# Mutating a nanobody against the histidine kinase BarA

Target sequence, from the bacterial signal transduction kinase BarA: MKVLYIDDSPLQIKLMGIFLKNNPKLELVPAQSGKEGIYKAQNEPTDIILLDMEMPEMDGEAVLKALKQSHLTSDIPVIMFTSSDEPGLEEKLVNLGAAAFLKKPHGIQALNNTITMVIDRAN

Starting nanobody sequence: QVQLVESGGGLVQAGGSLRLSCAASGFTDPILFSYWYRQAPGKEREWVAAILVEDDETEYADSVKGRFTISRDNAKNTVYLQMNSLKPEDTAVYYCYVLSDNGYWGQGTQVTVSA

Predicted starting complex, target first:
Amino acid sequence: MKVLYIDDSPLQIKLMGIFLKNNPKLELVPAQSGKEGIYKAQNEPTDIILLDMEMPEMDGEAVLKALKQSHLTSDIPVIMFTSSDEPGLEEKLVNLGAAAFLKKPHGIQALNNTITMVIDRAN
Amino acid sequence: QVQLVESGGGLVQAGGSLRLSCAASGFTDPILFSYWYRQAPGKEREWVAAILVEDDETEYADSVKGRFTISRDNAKNTVYLQMNSLKPEDTAVYYCYVLSDNGYWGQGTQVTVSA
Repeated sequence: MKVLYIDDSPLQIKLMGIFLKNNPKLELVPAQSGKEGIYKAQNEPTDIILLDMEMPEMDGEAVLKALKQSHLTSDIPVIMFTSSDEPGLEEKLVNLGAAAFLKKPHGIQALNNTITMVIDRAN
Repeated sequence: QVQLVESGGGLVQAGGSLRLSCAASGFTDPILFSYWYRQAPGKEREWVAAILVEDDETEYADSVKGRFTISRDNAKNTVYLQMNSLKPEDTAVYYCYVLSDNGYWGQGTQVTVSA
């Protein structure tokens, strides 16, 4: 099962690899920008997208909109990650088509439970 | 039982330095990652610095780059934040967050930077 992780931070990509190594069913596919992430989602098989909200140039909300507007990617579940406490943000992202929302920082167990729940509902 | 003991906060004049410590004990799973966060009155808690235990690779928020340094002492299971060239806007409660099987917050230590 291929997990596309879109985050501009090399350190966060390394950490996500460590998080997922305890689940051998999951294969991490990294993308370090919104544009790279959209390209990979459109051109490679992807079962789930993990999308960081706070990125330069093309933030996670813009990426989410682009993914949900394309027939190639609109059916791929997207989990949003943010450190923001902005009121109403989760509802806004769900209305834009996000499958789930996870507030940073989070533990390995919260991440794995969220991924499992989203995958189980897509089946 | 997991414990995080933060220390090193206090009152300092602008341009001064402080060194924060977060001593971790009681972990049965490997510590993977450590963070420093801060929260000023009336603001959201914000990330400051991070260190990956595997290779000591670090990242910093733009507001503290070049002034703050995160580091670890593996033998003491302790993460540090060296804060140099402190500014009044660095005034906040500083929290460590340690990631292993779960994430664990310290109780915070007050840093106050006077003009």

The site on BarA combines a largely hydrophobic helix, bearing Leu11, Lys14, Leu15, Ile18 and Phe19, with a loop around Asp85 and a stretch from Lys104 to Gln109. Numbering runs sequentially along each chain, not by an antibody scheme. Every structure and outcome here is computed rather than measured.

Each round mutates the parent sequence, the best design so far, and only a variant that ranks better replaces it.

## Round 1: V53I

Problem: Binder Val53, in CDR2, has no stable contact with BarA. What does isoleucine do here?

Solution: Predicted binding is unchanged. Ile53 also finds no partner, which probably explains why.

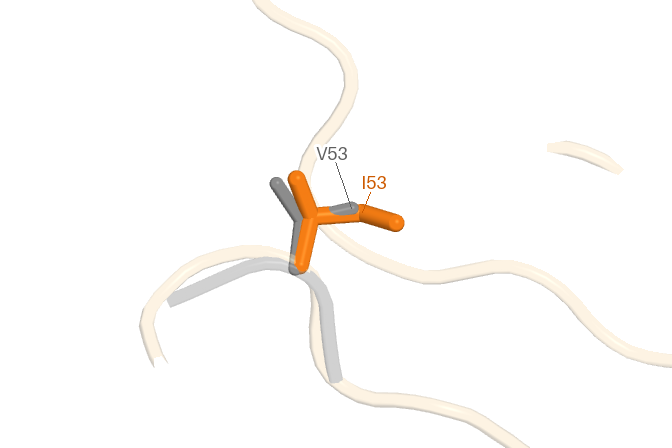
V53I, with the old side chain gray and the new one orange; target residues, otherwise blue, are too distant to appear. These views use one predicted model apiece and draw its polar contacts as dashes; the text follows the consensus of the predictions, so the two can differ.

## Round 2: L32W/F33L/E54I

Problem: In CDR1, Leu32 rests on target Ile18, and Phe33 on target Leu11 and Leu15. CDR2's Glu54 grazes target Ile18. How do tryptophan, leucine and isoleucine compare?

Solution: The variant ranks worse. Trp32 additionally reaches target Phe19 and the other replacements keep the same partners, but binder Leu99 loses target Leu15. No single mutation can be blamed.

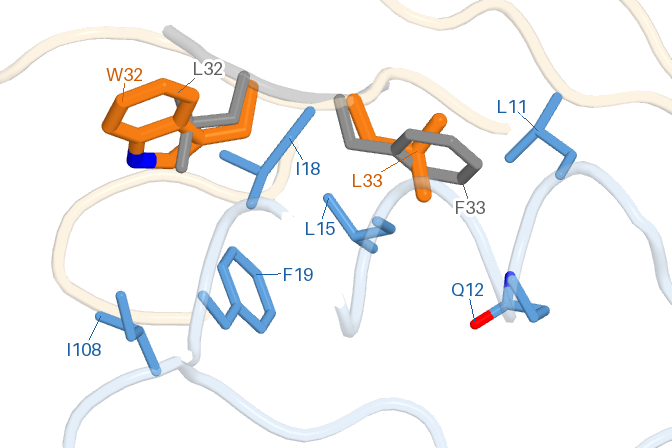
L32W/F33L beside target Leu11, Leu15, Ile18 and Phe19.

## Round 3: T58A

Problem: CDR2's Thr58 only brushes target Leu11. Does trimming it to alanine matter?

Solution: The ranking holds about level. Ala58 is equally peripheral, suggesting that threonine contributes little.

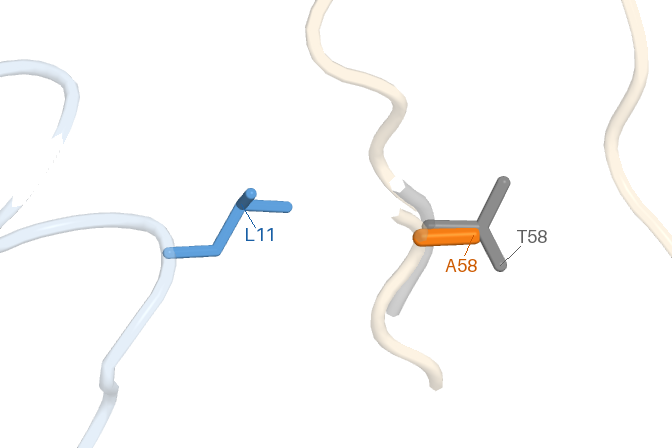
T58A near target Leu11.

## Round 4: T58M/E59M/L99V

Problem: Next to peripheral Thr58, binder Glu59 lies against target Leu11 and hydrogen-bonds to its backbone and to target Ser9. CDR3's Leu99 contacts target Leu15, Phe19 and Gly107. What if the first two become methionine and the third valine?

Solution: Predicted binding is greatly reduced, and the nanobody cannot be placed reliably. Methionine cannot reproduce glutamate's hydrogen bonds, a plausible cause that this combination does not isolate.

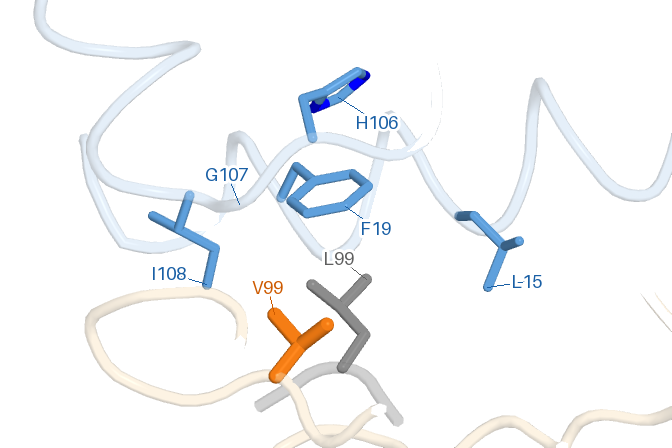
L99V among target Leu15, Phe19 and Gly107.

## Round 5: Y97I

Problem: CDR3's Tyr97 sits against target Pro105. How does isoleucine fare in its place?

Solution: It ranks far worse, and no dependable binding orientation emerges. Aromatic rings pair well with proline, and isoleucine may fit this surface poorly.

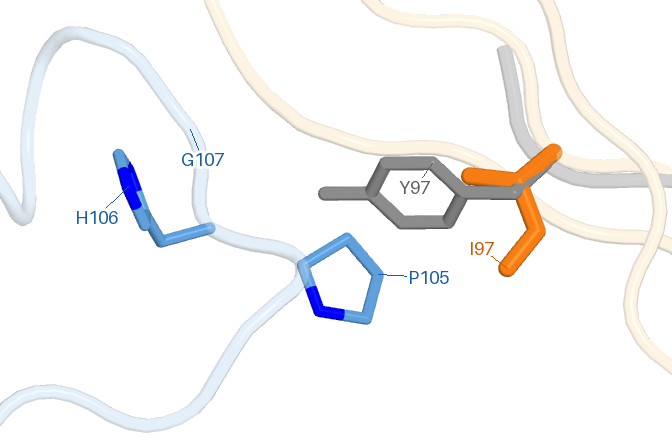
Y97I, overlaid on the earlier design's pose, with target Pro105, His106 and Gly107.

## Round 6: F33V

Problem: Binder Phe33 spans target Leu11 and Leu15. What follows from shrinking it to valine?

Solution: The mutation is predicted to strengthen binding and joins the parent sequence. Val33 keeps only target Leu15, which binder Leu99 loses, while binder Ala50 now meets target Leu11. The smaller side chain may let the target helix settle more comfortably.

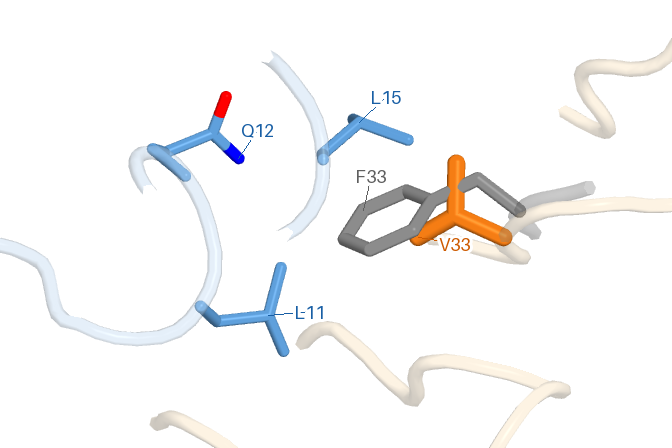
F33V with target Leu11, Gln12 and Leu15.

## Round 7: Y97T

Problem: What happens when binder Tyr97, against target Pro105, becomes a small, polar threonine?

Solution: Predicted binding is about the same. Thr97 retains the contact, binder Leu99 gains target Pro105 and His106, and binder Ser100 forms a backbone hydrogen bond with target Ile108. Framework Glu44 eases away from target Asp85. The CDR3 gains may offset the missing ring.

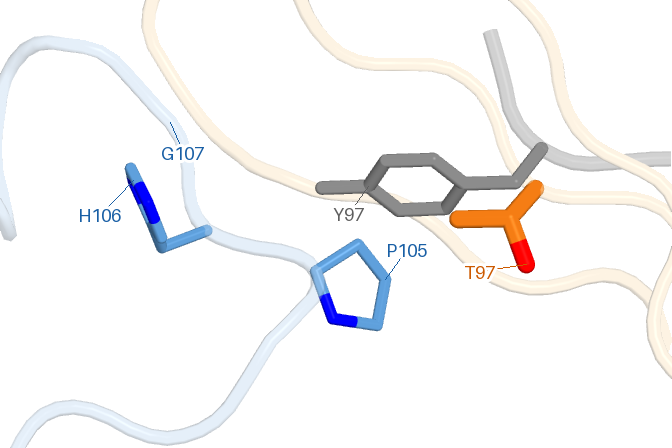
Y97T beside target Pro105, His106 and Gly107.

## Round 8: Y97W

Problem: Tryptophan offers target Pro105 a larger ring system than binder Tyr97 does. How does it rank?

Solution: The calculation strongly disfavors it. Trp97 still touches the proline, but binder Leu32 loses target Phe19, and binder Glu59 loses its bond to the target Leu11 backbone. The added bulk probably shifts the nanobody.

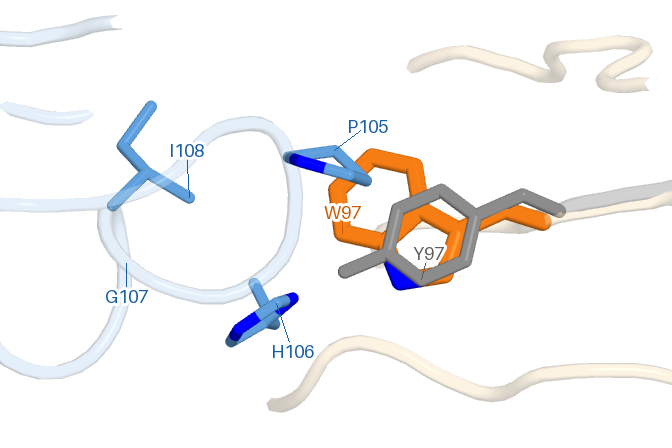
Y97W with target Pro105 through Ile108.

## Round 9: E59Y

Problem: Binder Glu59 hydrogen-bonds to target Ser9 and the target Leu11 backbone. What does tyrosine do there?

Solution: It is predicted to weaken binding. Tyr59 leans on target Pro10 and Leu11 without those bonds, and binder Leu32 loses target Phe19. A carboxylate likely suits the start of this helix, where backbone NH groups need acceptors.

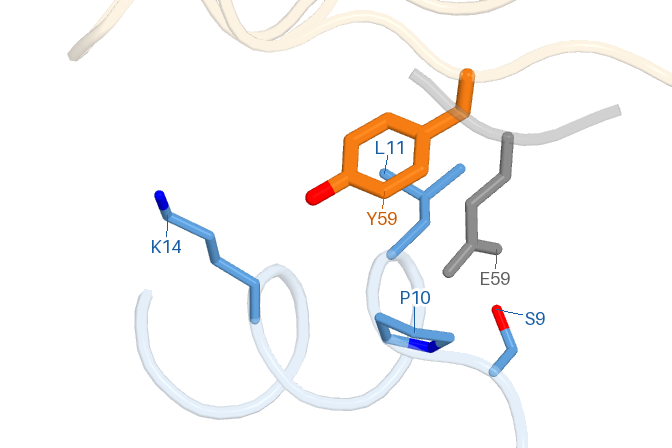
E59Y near target Ser9, Pro10 and Leu11.

## Round 10: L32G/V33T/Y35W

Problem: In CDR1, Leu32 covers target Ile18 and Phe19, Val33 touches target Leu15, and Tyr35 hydrogen-bonds to target Gln12. How do glycine, threonine and tryptophan fare?

Solution: Together they rank far worse, leaving the complex uncertain. Lost hydrophobic surface or crowding by tryptophan could be responsible, but their effects cannot be separated.

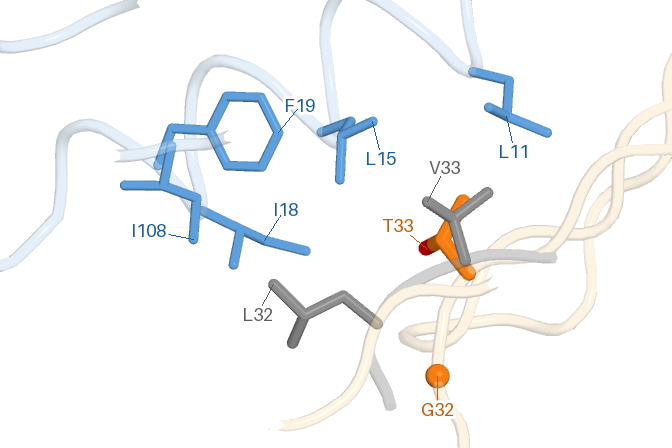
L32G/V33T, overlaid on the earlier design's pose, with target Leu15, Ile18 and Phe19.

## Round 11: L52A

Problem: CDR2's Leu52 lies among target Leu11, Lys14 and Leu15. What is the effect of alanine?

Solution: It is predicted to diminish binding sharply, and no trustworthy placement results. A methyl group presumably leaves a gap in this hydrophobic cluster.

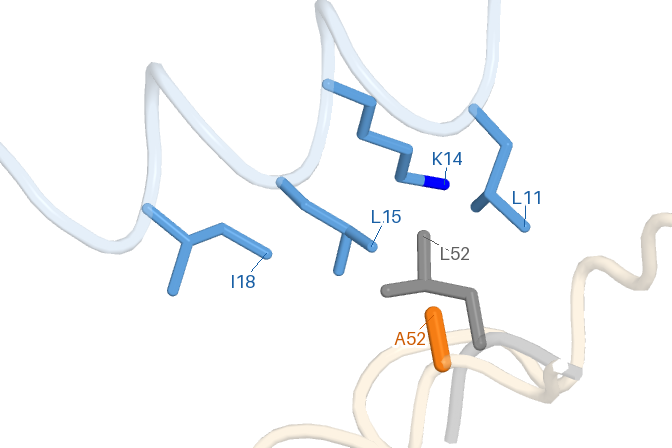
L52A with target Leu11, Lys14 and Leu15.

## Round 12: E57M

Problem: CDR2's Glu57 forms a salt bridge with target Lys14. What if uncharged methionine replaces it?

Solution: Predicted binding is improved, and the mutation is kept. Met57 lies against target Pro10 and Leu11. Covering these nonpolar residues may outweigh the salt bridge, especially with binder Asp55 available to pair with the lysine.

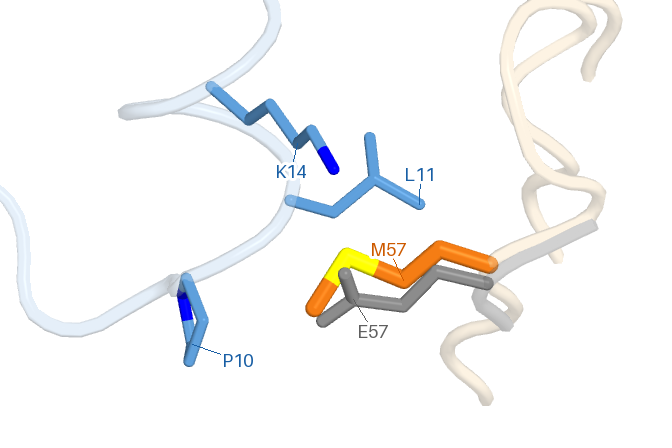
E57M beside target Pro10, Leu11 and Lys14.

## Round 13: D101M

Problem: CDR3's Asp101 skims target Ile108 and Gln109. What does methionine do here?

Solution: The ranking hardly moves. Met101 makes no lasting contact, so apparently little is gained or lost.

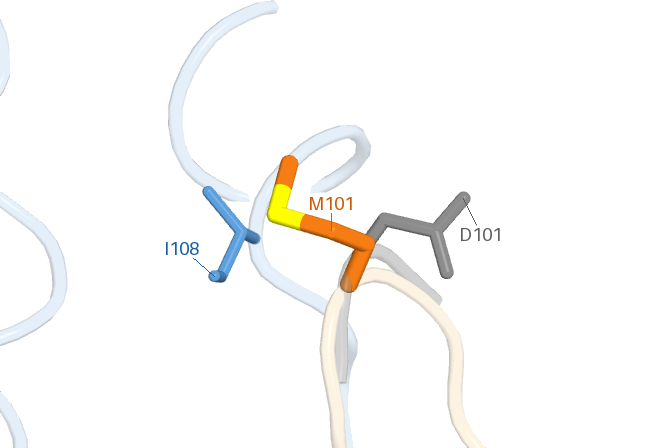
D101M near target Ile108.

## Round 14: E59Y

Problem: With Met57 in the parent sequence, binder Glu59 still bonds to target Ser9 and Leu11. How does tyrosine fare in this setting?

Solution: It ranks far worse. Tyr59 touches target Leu11 but forms no hydrogen bonds. Binder Leu32 loses target Phe19, binder Tyr35 loses target Gln12, and binder Glu54 trades target Ile18 for a salt bridge with target Lys21. Glu59 seems to keep the wider interface aligned.

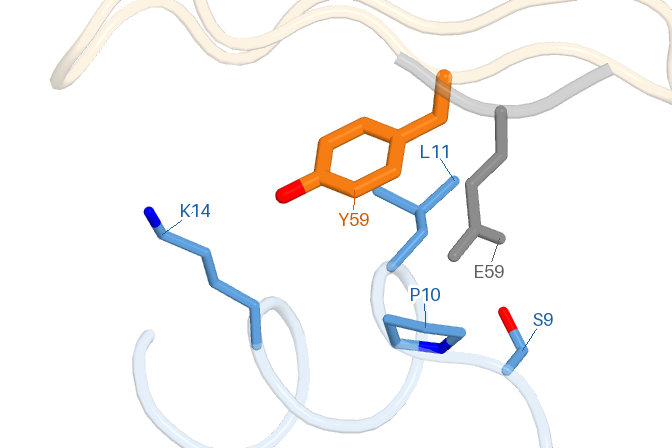
E59Y with target Ser9, Pro10, Leu11 and Lys14.

## Round 15: L99A/D101M/N102D

Problem: In CDR3, Leu99 contacts target Phe19 and Gly107, Asp101 skims target Ile108 and Gln109, and Asn102 grazes that glutamine. What do alanine, methionine and aspartate do together?

Solution: They are predicted to boost binding greatly, and all enter the parent sequence. Met101 now nestles against target Ile108 and Gln109, hydrogen-bonding to them backbone to backbone, while Ala99 and Asp102 touch BarA only lightly. Binder Tyr35, Glu44 and Tyr97 gain target Pro105, Ser84 and His106, respectively. Since D101M alone is neutral, its companions matter; perhaps the smaller Ala99 lets CDR3 approach more closely.

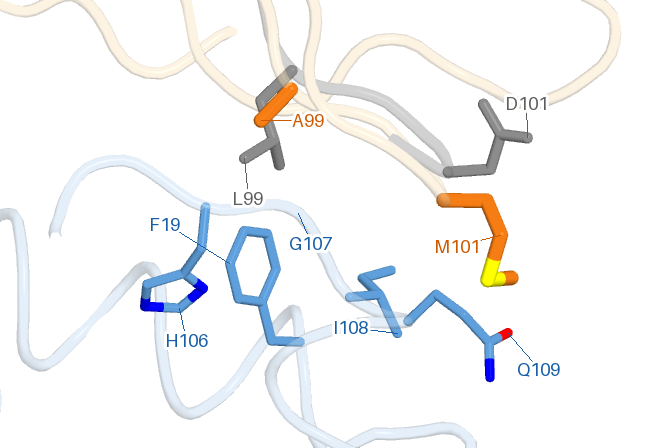
L99A/D101M with target Phe19 and His106 through Gln109.

## Round 16: A99K

Problem: Binder Ala99 just reaches target Phe19, His106 and Gly107. What does a long, charged lysine change?

Solution: Predicted binding is much reduced. Lys99 contacts target Phe19 and hydrogen-bonds to the target His106 backbone, but binder Leu32, Tyr35 and Tyr97 lose target Ile108, Pro105 and His106, respectively. Lysine probably props the surfaces apart.

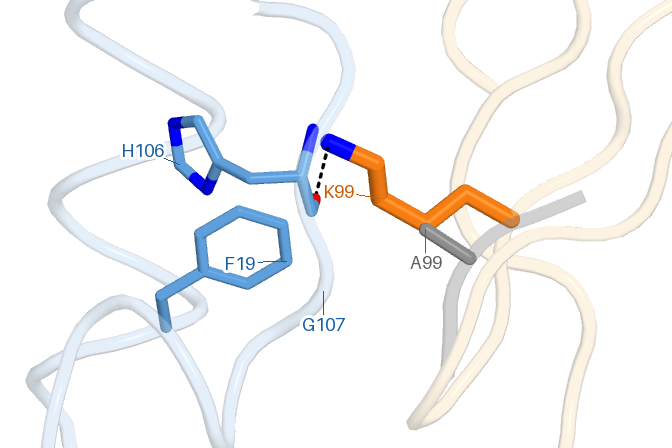
A99K among target Phe19, His106 and Gly107.

## Round 17: D102E

Problem: Binder Asp102 brushes target Gly107 and Gln109. Does lengthening it to glutamate matter?

Solution: The calculation has no clear preference, so aspartate stays. Glu102 only grazes target Gly107, and binder Tyr97 gains a hydrogen bond to the target Pro105 backbone. Position 102 appears peripheral enough to accept either acid.

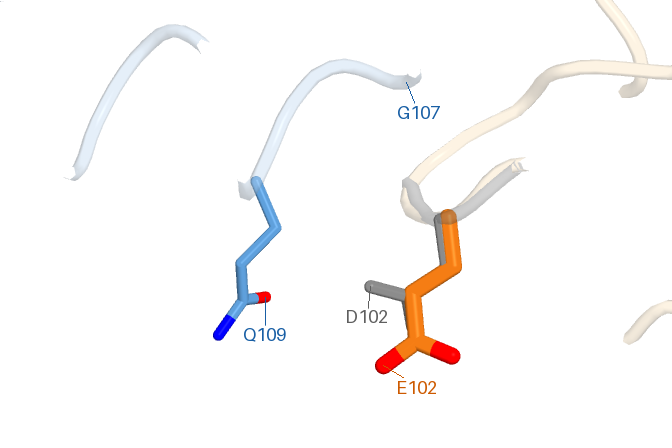
D102E near target Gly107 and Gln109.

## The resulting design: F33V/E57M/L99A/D101M/N102D

The best design comes from round 15. It ranks far better than the start, and its interface is predicted with confidence.

Final sequence: QVQLVESGGGLVQAGGSLRLSCAASGFTDPILVSYWYRQAPGKEREWVAAILVEDDMTEYADSVKGRFTISRDNAKNTVYLQMNSLKPEDTAVYYCYVASMDGYWGQGTQVTVSA

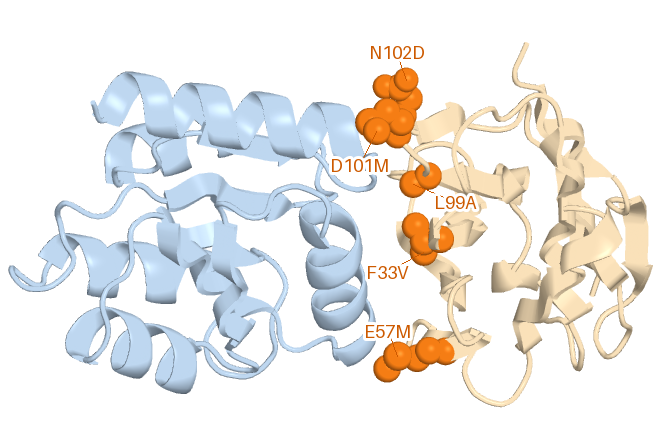
The final complex, with BarA pale blue, the nanobody pale orange and side chains that differ from the start as orange spheres.

## What BarA wants from a binder

Along the target helix from Pro10 to Phe19, the predictions favor aliphatic binder residues: leucine at 32 and 52, compact valine at 33 and methionine at 57. They also favor binder Glu59 as a hydrogen-bond acceptor at the helix's start, while binder Asp55 pairs with target Lys14 in the model.

Around target Pro105, the favored binder gathers the aromatic Tyr35, Tyr37, Tyr97 and Trp105. Its Ala99, Met101 and Asp102 are favored as a set, with the CDR3 backbone bonding to target Ile108 and Gln109.

The predictions argue against cutting binder Leu52 back to alanine, exchanging Glu59 for tyrosine, placing isoleucine or tryptophan at 97, or crowding position 99 with lysine.